Engineer: A proline sits between a histidine and a pair of glycines in a loop of our target, the heme-binding domain of yeast cytochrome b5. The binder is an antibody Fv.

Target: PKVYSYQEVAEHNGPENFWIIIDDKVYDVSQFKDEHPGGDEIIMDLGGQDATESFVDIGHSDEALRLLKGLYIGDVD

Starting Fv: VH: QVQLVESGGGLVKPGGSLRLSCAASGFTFGKHIISWVRQAPGKGLEWVGRIMSKKFDYTTDYAAPVKGRFTFSRDDSKNTLYLQMSSLKTEDTALYYCTTNSFVLFIFISVSLYWGQGTLVTVSS VL: DIQMTQSPSSLSASVGDRVTITCRASQSVGKQVNWYQQKPGKAPKFLIYASTKLEGGVPSRFRGSGSGTDFTLTISSLQPEDFATYYCQQGLGLVITFGQGTKVEIK

Modelled complex:
């Protein structure tokens, strides 16, 4: 898999390319950006950033884990 | 403005079949996970199942009471979701809603954001 | 499947009262609980996600709390428009489940 720097990931915080980091893995979540109620606001805050704490705090579902597998694009260094 | 309009409900005898439709507008239908939720008269909400987007090969999940009897499909070119029901039972009598399952990826929870008005299915002898 | 048990099934209250509705999950669901409001003859309306987070436009008198198995919806000062049935819903499991509902009636 491809390896990204934190800076590269941080650049993907816009409306067309939106990435997050969970447990040092990079996920392209661009397709879900517009679905969230108030999601543009929340997504803009977390775009290009490490969302691991939020993921752990909320608890992750079997559905979320299944979806994340399909959105994985690489690791962060 | 997001809009979901269900149709195809009606009276049907036990053992019969019925096909419901959900016409969608105001959002990019093809990228959304769509669900059916039903509500028996005077009762609470019961999740029926969901169908994933094309990216996830239109994978479906069904609640146990309907598995094997109900089949979801979708036509993204027509912004329409379908529920094919067969082997209907009196306990399937309910108002059937389609709803968008906005997957809140940042907080990783599935929510039913937008709901249609529902279409009534009555299964009675 | 994860069972969601709401309490009470119904309640009557006066305008201005504080109303508390509880929801218990049969196993830990983290913060994976949403709340919906349904008025008679209408489709449910989304209120709160992730236990505590209000949907935009929801009045601040609505508050959610809880984590794990025990969750609460509180209306701090009941208004006439709050007459409705409220449902909790867990989003952790592959199969989604709702509580049975709590009907709030205005005296």
């Amino acid at each position: 898999p491809k390896v990204y720097s934190y800076q590269e990931v941080a650049e993907h915080n816009g409306p067309e390319n939106f990435w997050i980091i969970i447990d040092d893995k990079v996920y392209d979540v661009s397709q879900f950006k517009d679905e969230h109620p108030g999601g543009d606001e929340i997504i803009m805050d977390l775009g290009g950033q490490d969302a691991t704490e939020s993921f752990v705090d909320i608890g992750h579902s079997d559905e979320a884990l299944r979806l994340l597998k399909g959105l994985y694009i690489g690791d962060v260094d | 403005q997001v809009q979901l309009v269900e149709s195809g409900g009606g009276l049907v005898k036990p053992g019969g079949s019925l096909r419901l439709s959900c016409a969608a507008s105001g959002f990019t239908f093809g990228k959304h996970i769509i669900s059916w939720v039903r509500q028996a008269p005077g009762k609470g909400l019961e999740w029926v199942g969901r169908i994933m987007s094309k990216k996830f090969d239109y994978t479906t999940d069904y609640a146990a009471p309907v598995k094997g009897r109900f089949t979801f499909s979708r036509d993204d070119s027509k912004n329409t979701l379908y529920l094919q029901m067969s082997s209907l039972k009196t306990e399937d009598t309910a108002l059937y809603y389609c709803t968008t399952n906005s997957f809140v990826l940042f907080i990783f929870i599935s929510v039913s954001l937008y709901w249609g008005q529902g279409t009534l299915v009555t299964v009675s002898s | 499947d994860i069972q969601m048990t709401q309490s009470p099934s119904s309640l009557s209250a006066s305008v201005g009262d504080r109303v508390t509705i509880t929801c218990r999950a049969s196993q830990s669901v983290g913060k994976q609980v949403n709340w919906y409001q349904q008025k008679p003859g209408k489709a449910p309306k989304f209120l709160i996600y992730a236990s505590t987070k209000l949907e935009g436009g929801v009045p601040s008198r609505f508050r959610g709390s809880g984590s794990g198995t025990d969750f609460t919806l509180t209306i701090s000062s009941l208004q006439p428009e709050d007459f409705a049935t409220y449902y909790c819903q867990q989003g952790l499991g592959l199969v989604i489940t709702f509580g049975q509902g709590t009907k709030v009636e205005i005296k």

Analyst: That proline is P37. Residues labelled heavy or light are the antibody's, numbered sequentially along each chain; all others are the target's. Every structure and binding effect here is a model's prediction, not an experimental finding.

Engineer: The starting Fv is our template, the best design so far. What about heavy R50Y, heavy F56H and light E55W?

Analyst: Heavy R50 forms a salt bridge with E63, heavy F56 lies against F32, L67 and L71, and light E55 meets P37. The mutant ranks far lower, with no reliable pose. Losing the charge pair or the hydrophobic cover could be responsible, as could crowding P37.

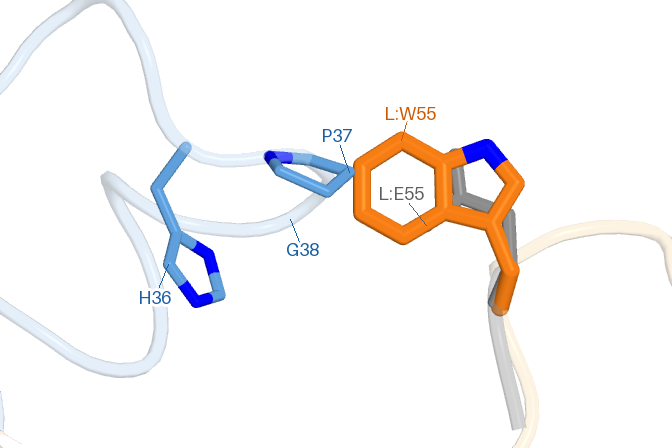
Light E55W overlaid on the template's pose near H36, P37 and G38, with the old side chain gray, the new orange and target residues blue. The close-ups each come from a single predicted structure, whose polar contacts are dashed; the discussion ignores those that don't recur across predictions.

Engineer: And heavy V104S, heavy S110K and light Y49W?

Analyst: Heavy V104 has no stable partner, heavy S110 grazes E63, and light Y49 rests on I42. Predicted binding is much weaker. The pose is too uncertain to show why.

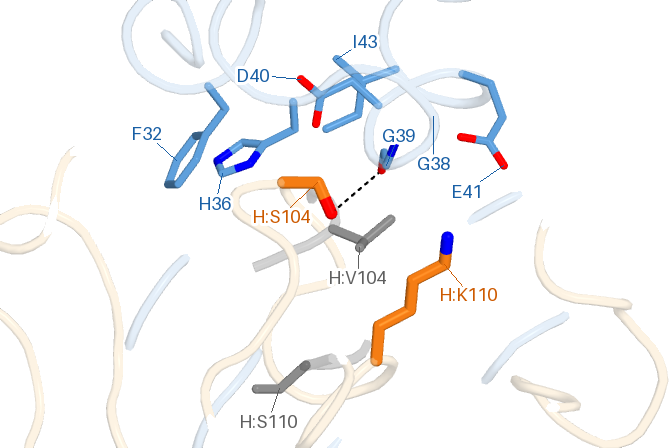
Heavy V104S and S110K, with target residues including F32, H36 and E41.

Engineer: How about heavy V104N, S110L and L113A, with light Q32N?

Analyst: Heavy L113 touches P37, while light Q32 contacts I58 and hydrogen-bonds to the G59 backbone. Predicted affinity decreases, again without a dependable pose. The shorter side chains may fall short of those partners.

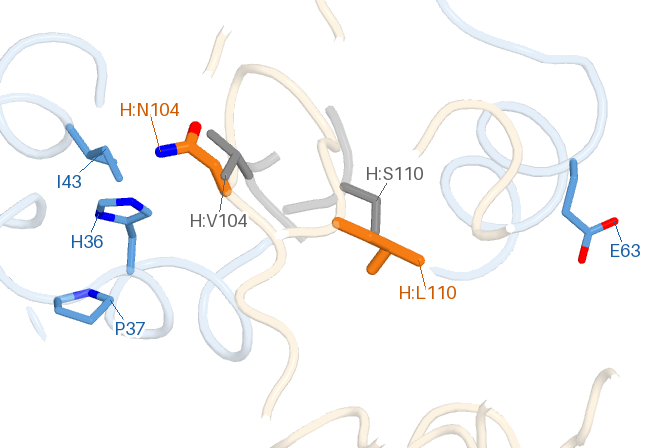
Heavy V104N and S110L, with H36, P37, I43 and E63.

Engineer: What does heavy F108N do alone?

Analyst: This CDR-H3 ring nestles against I20, I22 and F55. The edit is predicted to be damaging, and no trustworthy pose emerges. A small polar amide probably suits that hydrophobic pocket poorly.

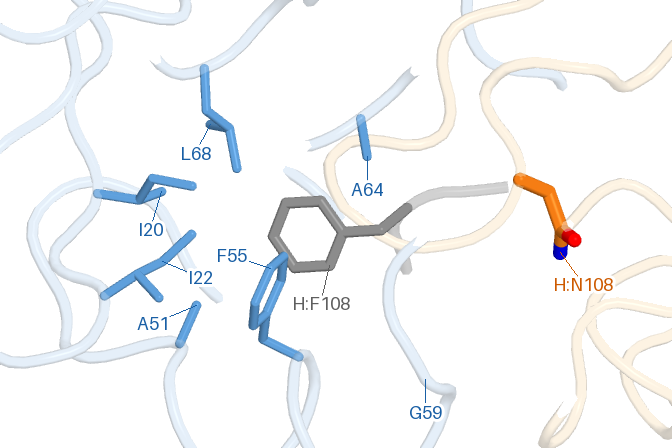
Heavy F108N overlaid on the template's pose near I20, I22 and F55.

Engineer: Take heavy H32R, T59N and L105V.

Analyst: Heavy H32 lies against E35, heavy T59 brushes R66, and heavy L105 has no consistent contact. The set is predicted to be tolerated, with no gain, so the template stands. The arginine and asparagine keep those partners, perhaps explaining the tie, and the valine meets V29.

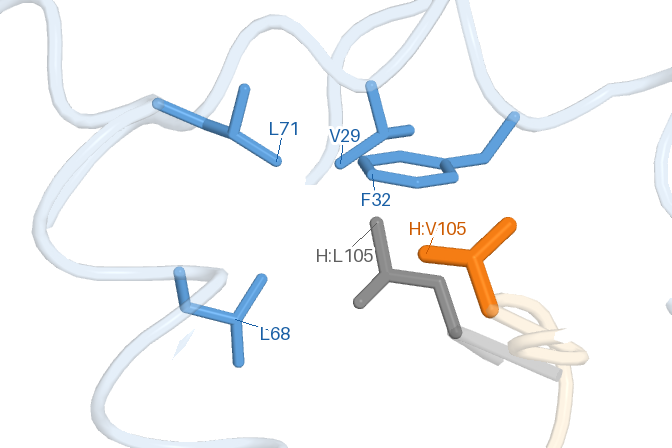
Heavy L105V, with V29, F32, L68 and L71.

Engineer: Suppose we combine heavy H32F, heavy F108L and light L92W.

Analyst: Light L92 touches S61 and shares a backbone hydrogen bond with D62. This mutant ranks level with the template, which stays. Heavy F32 still meets E35, light W92 spreads over G59, H60 and S61, and heavy L108 contacts F55 and L68. The pocket seems to accept another hydrophobic side chain.

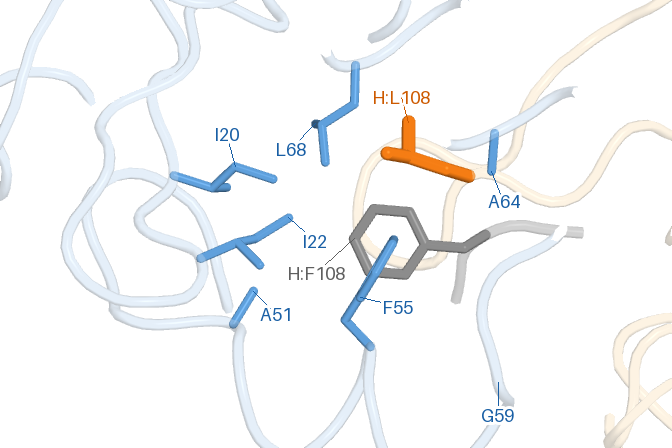
Heavy F108L, with I20, I22, F55 and L68.

Engineer: What about just heavy S102I?

Analyst: The serine sits against E35 and hydrogen-bonds to its backbone. Predicted affinity is about unchanged, and the edit is set aside. Isoleucine loses the bond but still contacts E35, so the hydroxyl looks dispensable.

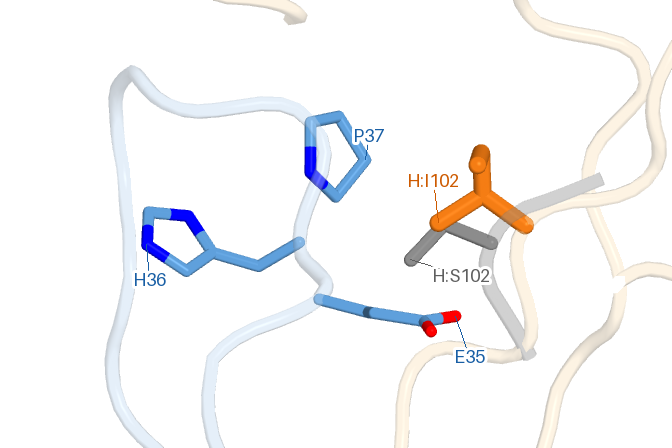
Heavy S102I beside E35, H36 and P37.

Engineer: And heavy S102I together with heavy V104D and I107T?

Analyst: Neither heavy V104 nor heavy I107 has a lasting contact. The combination is predicted to be advantageous and becomes the template. The pose shifts: heavy D104 hydrogen-bonds to H36 and touches P37, while heavy T107 skims I58. Since heavy S102I alone is neutral, the gain probably needs one or both polar edits.

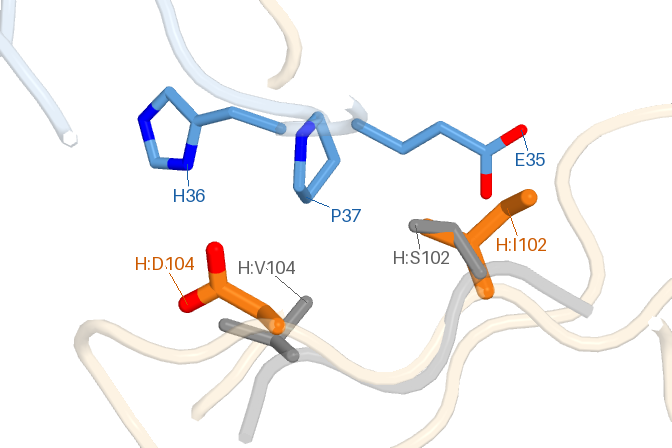
Heavy V104D and S102I beside E35, H36 and P37.

Engineer: Now heavy S53N, K55T and F106L, plus light L92Y?

Analyst: Heavy S53 has no regular partner, heavy K55 touches L71, heavy F106 lies among H36, E41, I42, I43 and L46, and light L92 bonds to the D62 backbone. Predicted binding is stronger, and all four edits carry forward. Heavy N53 and T55 both hydrogen-bond to Q31, and heavy L106 keeps I43 and L46. Light Y92 covers H60 and S61 and adds a backbone bond to E63. The new polar contacts may help, though no edit is isolated.

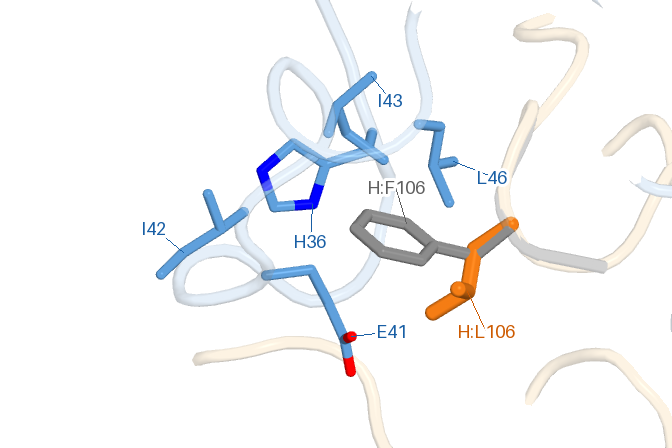
Heavy F106L, with H36, E41, I42, I43 and L46.

Engineer: What follows from heavy N53S, heavy T55P and light Q32N?

Analyst: Those heavy positions hold Q31, and light Q32 now rests on S61. The mutant ranks lower. Both bonds to Q31 vanish and light N32 hardly reaches S61, suggesting that polar side chains need enough reach here.

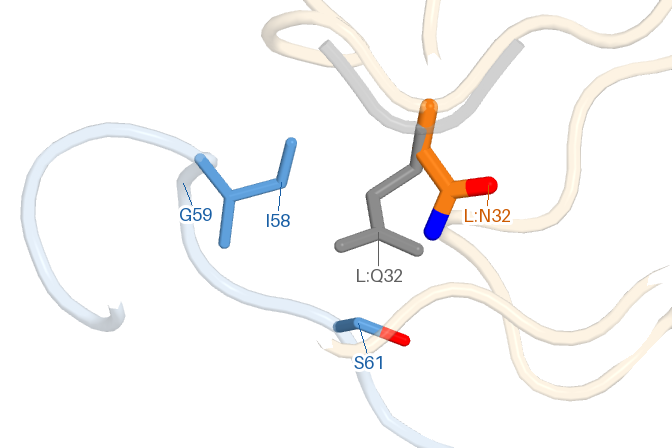
Light Q32N near I58, G59 and S61.

Engineer: Consider heavy H32K, heavy K54E and light G30N.

Analyst: Heavy H32 hydrogen-bonds to E35, heavy K54 has no firm contact, and light G30 grazes I58. These edits are expected to enhance affinity and join the template. Heavy K32 forms a salt bridge with E35, and light N30 lies against G59 and bonds to the H60 backbone. Either could contribute; heavy E54 finds no steady partner.

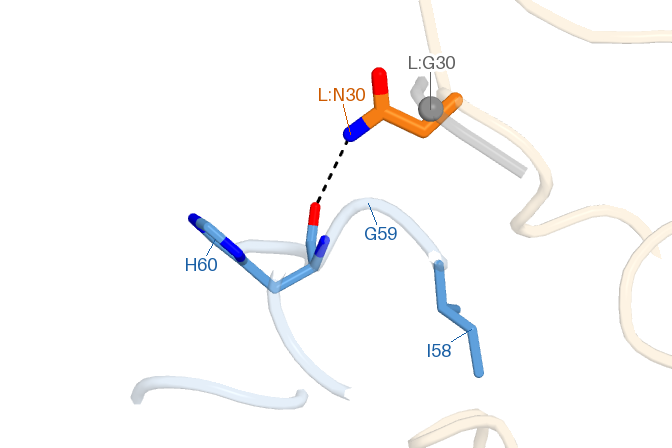
Light G30N near I58, G59 and H60.

Engineer: And light E55G by itself?

Analyst: The glutamate only skims P37 and G38. Predicted affinity increases, so glycine enters the template. It skims the same residues, so contacts don't explain the gain. Removing bulk or negative charge beside this loop might.

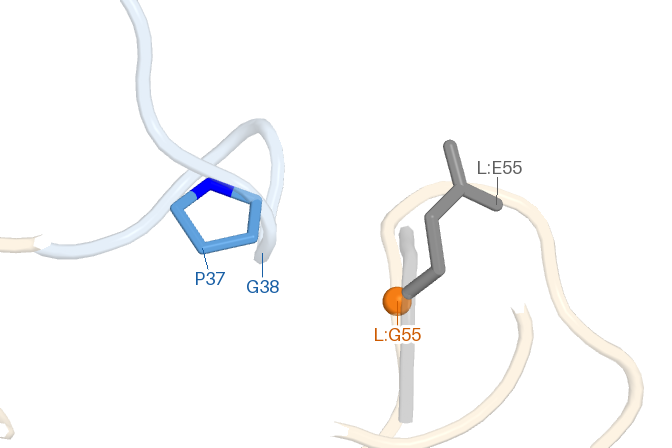
Light E55G beside P37 and G38.

Engineer: How do heavy N53S, heavy T107S and light Q32N fare?

Analyst: Heavy N53 bonds to Q31, heavy T107 touches I58, and light Q32 meets S61 and bonds to the G59 backbone. The set is expected to reduce affinity. Heavy S107 keeps I58, but the bonds to Q31 and G59 go. Heavy N53S and light Q32N recur together in lower-ranking mutants, implicating either or both.

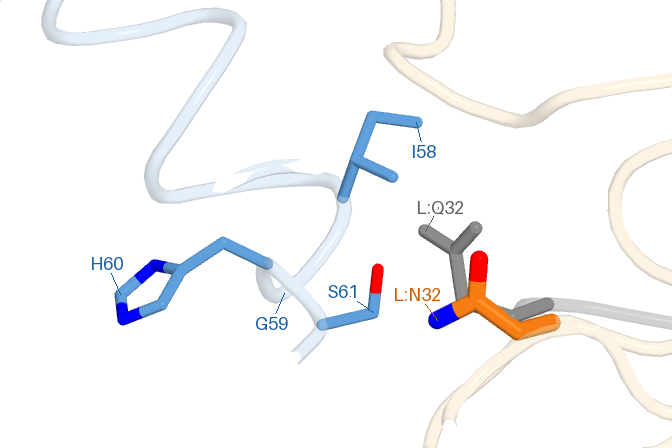
Light Q32N, with I58, G59, H60 and S61.

Engineer: What about heavy D104E with light N30V and Y92R?

Analyst: Heavy D104 touches P37, light N30 bonds to H60, and light Y92 lies along S61 and D62, with backbone bonds to D62 and E63. Predicted binding is weaker. Heavy E104 adds I43, but light V30 loses its hydrogen bond. Light R92 bonds to H60 and D62 while giving up the ring's packing and the E63 bond. The light-chain losses may outweigh the gains.

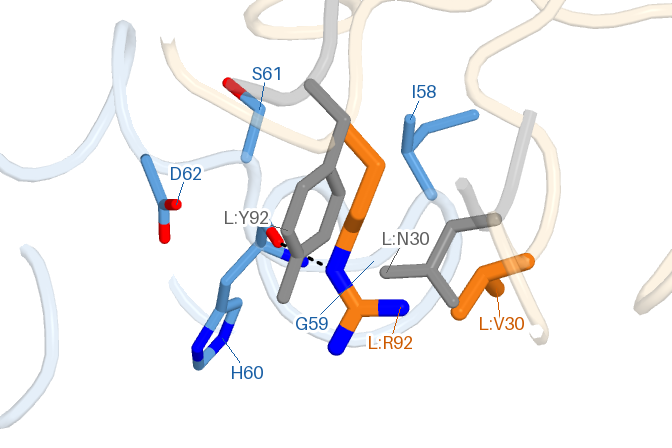
Light Y92R and N30V along I58, G59, H60, S61 and D62.

Engineer: Take heavy K32T, F56I and I102T, with light G56R.

Analyst: Heavy K32 and I102 engage E35, heavy F56 covers F32, L67, G70 and L71, and light G56 bonds to the P37 backbone. Predicted affinity decreases sharply. Both threonines largely let go of E35, and heavy I56 touches only R66. Light R56 gains a salt bridge with D40, apparently too little compensation.

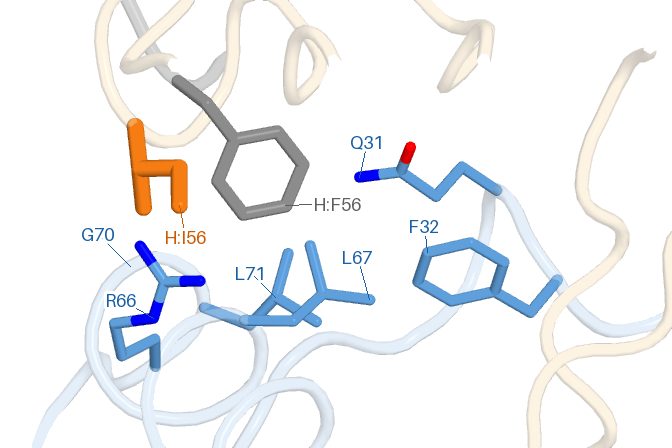
Heavy F56I, with F32, R66, L67, G70 and L71.

Engineer: And heavy F103N, L106F and S110D?

Analyst: Heavy F103 sits among F32, A64, L67 and L68, heavy L106 meets I43 and L46, and heavy S110 hydrogen-bonds to E63. This is predicted to be severely damaging. Heavy N103 keeps only F32, heavy F106 moves toward A51 and S54, and heavy D110 puts negative charge beside E63. Heavy F108 also leaves I22 and F55. Lost packing and repulsion are both plausible causes.

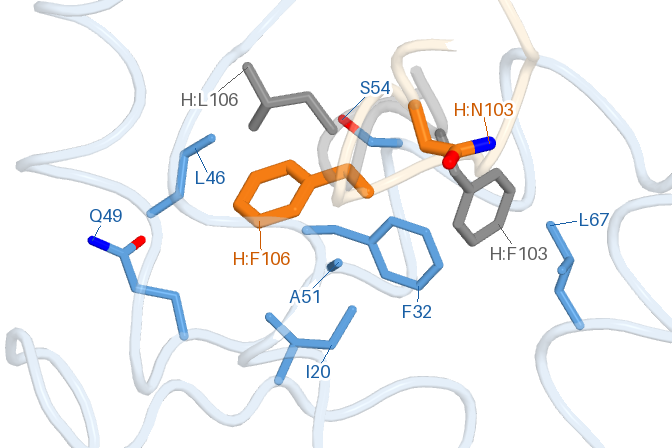
Heavy L106F and F103N, with the template overlaid on the mutant's pose near F32, L46, A51, S54 and L67.

Engineer: What of heavy M52L, heavy L106E and light N30S?

Analyst: Heavy M52 rests on R66; heavy L106 and light N30 hold the partners just described. The mutant is predicted to be tolerated, without displacing the template. Heavy L52 grazes R66 and L67, heavy E106 turns to H36, and light S30 keeps G59 but not the H60 bond. These positions seem adaptable, though new packing by heavy I33, F108 and I109 may compensate.

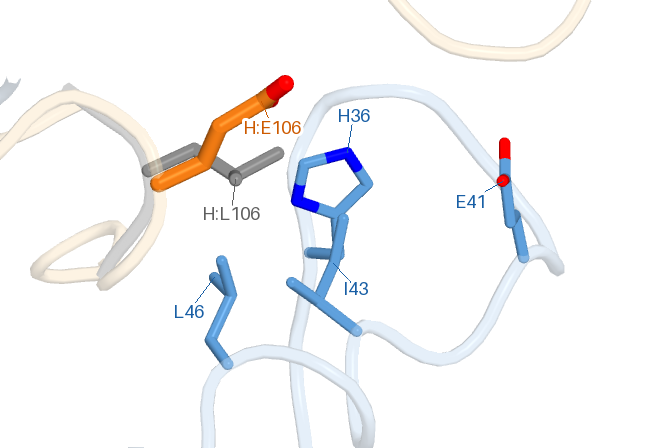
Heavy L106E, with H36, E41, I43 and L46.

Engineer: Which design is best overall?

Analyst: The template carrying heavy H32K, S53N, K54E, K55T, S102I, V104D, F106L and I107T, with light G30N, E55G and L92Y. It ranks far higher than the start, with a confidently predicted interface.

Final Fv: VH: QVQLVESGGGLVKPGGSLRLSCAASGFTFGKKIISWVRQAPGKGLEWVGRIMNETFDYTTDYAAPVKGRFTFSRDDSKNTLYLQMSSLKTEDTALYYCTTNIFDLLTFISVSLYWGQGTLVTVSS VL: DIQMTQSPSSLSASVGDRVTITCRASQSVNKQVNWYQQKPGKAPKFLIYASTKLGGGVPSRFRGSGSGTDFTLTISSLQPEDFATYYCQQGYGLVITFGQGTKVEIK

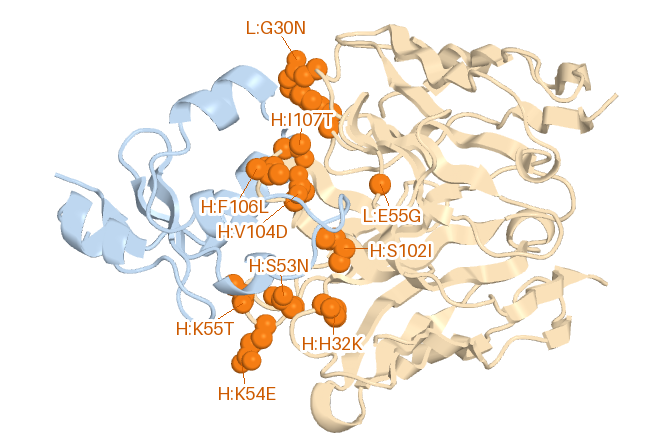
The final complex, target pale blue and binder pale orange, with side chains that differ from the start as orange spheres.

Engineer: So what does this target want?

Analyst: The predictions favor a large hydrophobic side chain at heavy 108, against I20, I22 and F55, and aromatic rings at heavy 56 and 103, over F32 and L67. Around these they favor matched polar partners: heavy K32 for E35, heavy N53 and T55 for Q31, heavy D104 beside P37, and light N30, Q32 and Y92 along G59 to E63. Glycine is preferred at light 55.

They disfavor asparagine at heavy 108. On evidence from combined edits only, they also argue against replacing the rings at heavy 56 and 103, shortening heavy N53 or light Q32, and placing an acid beside E63.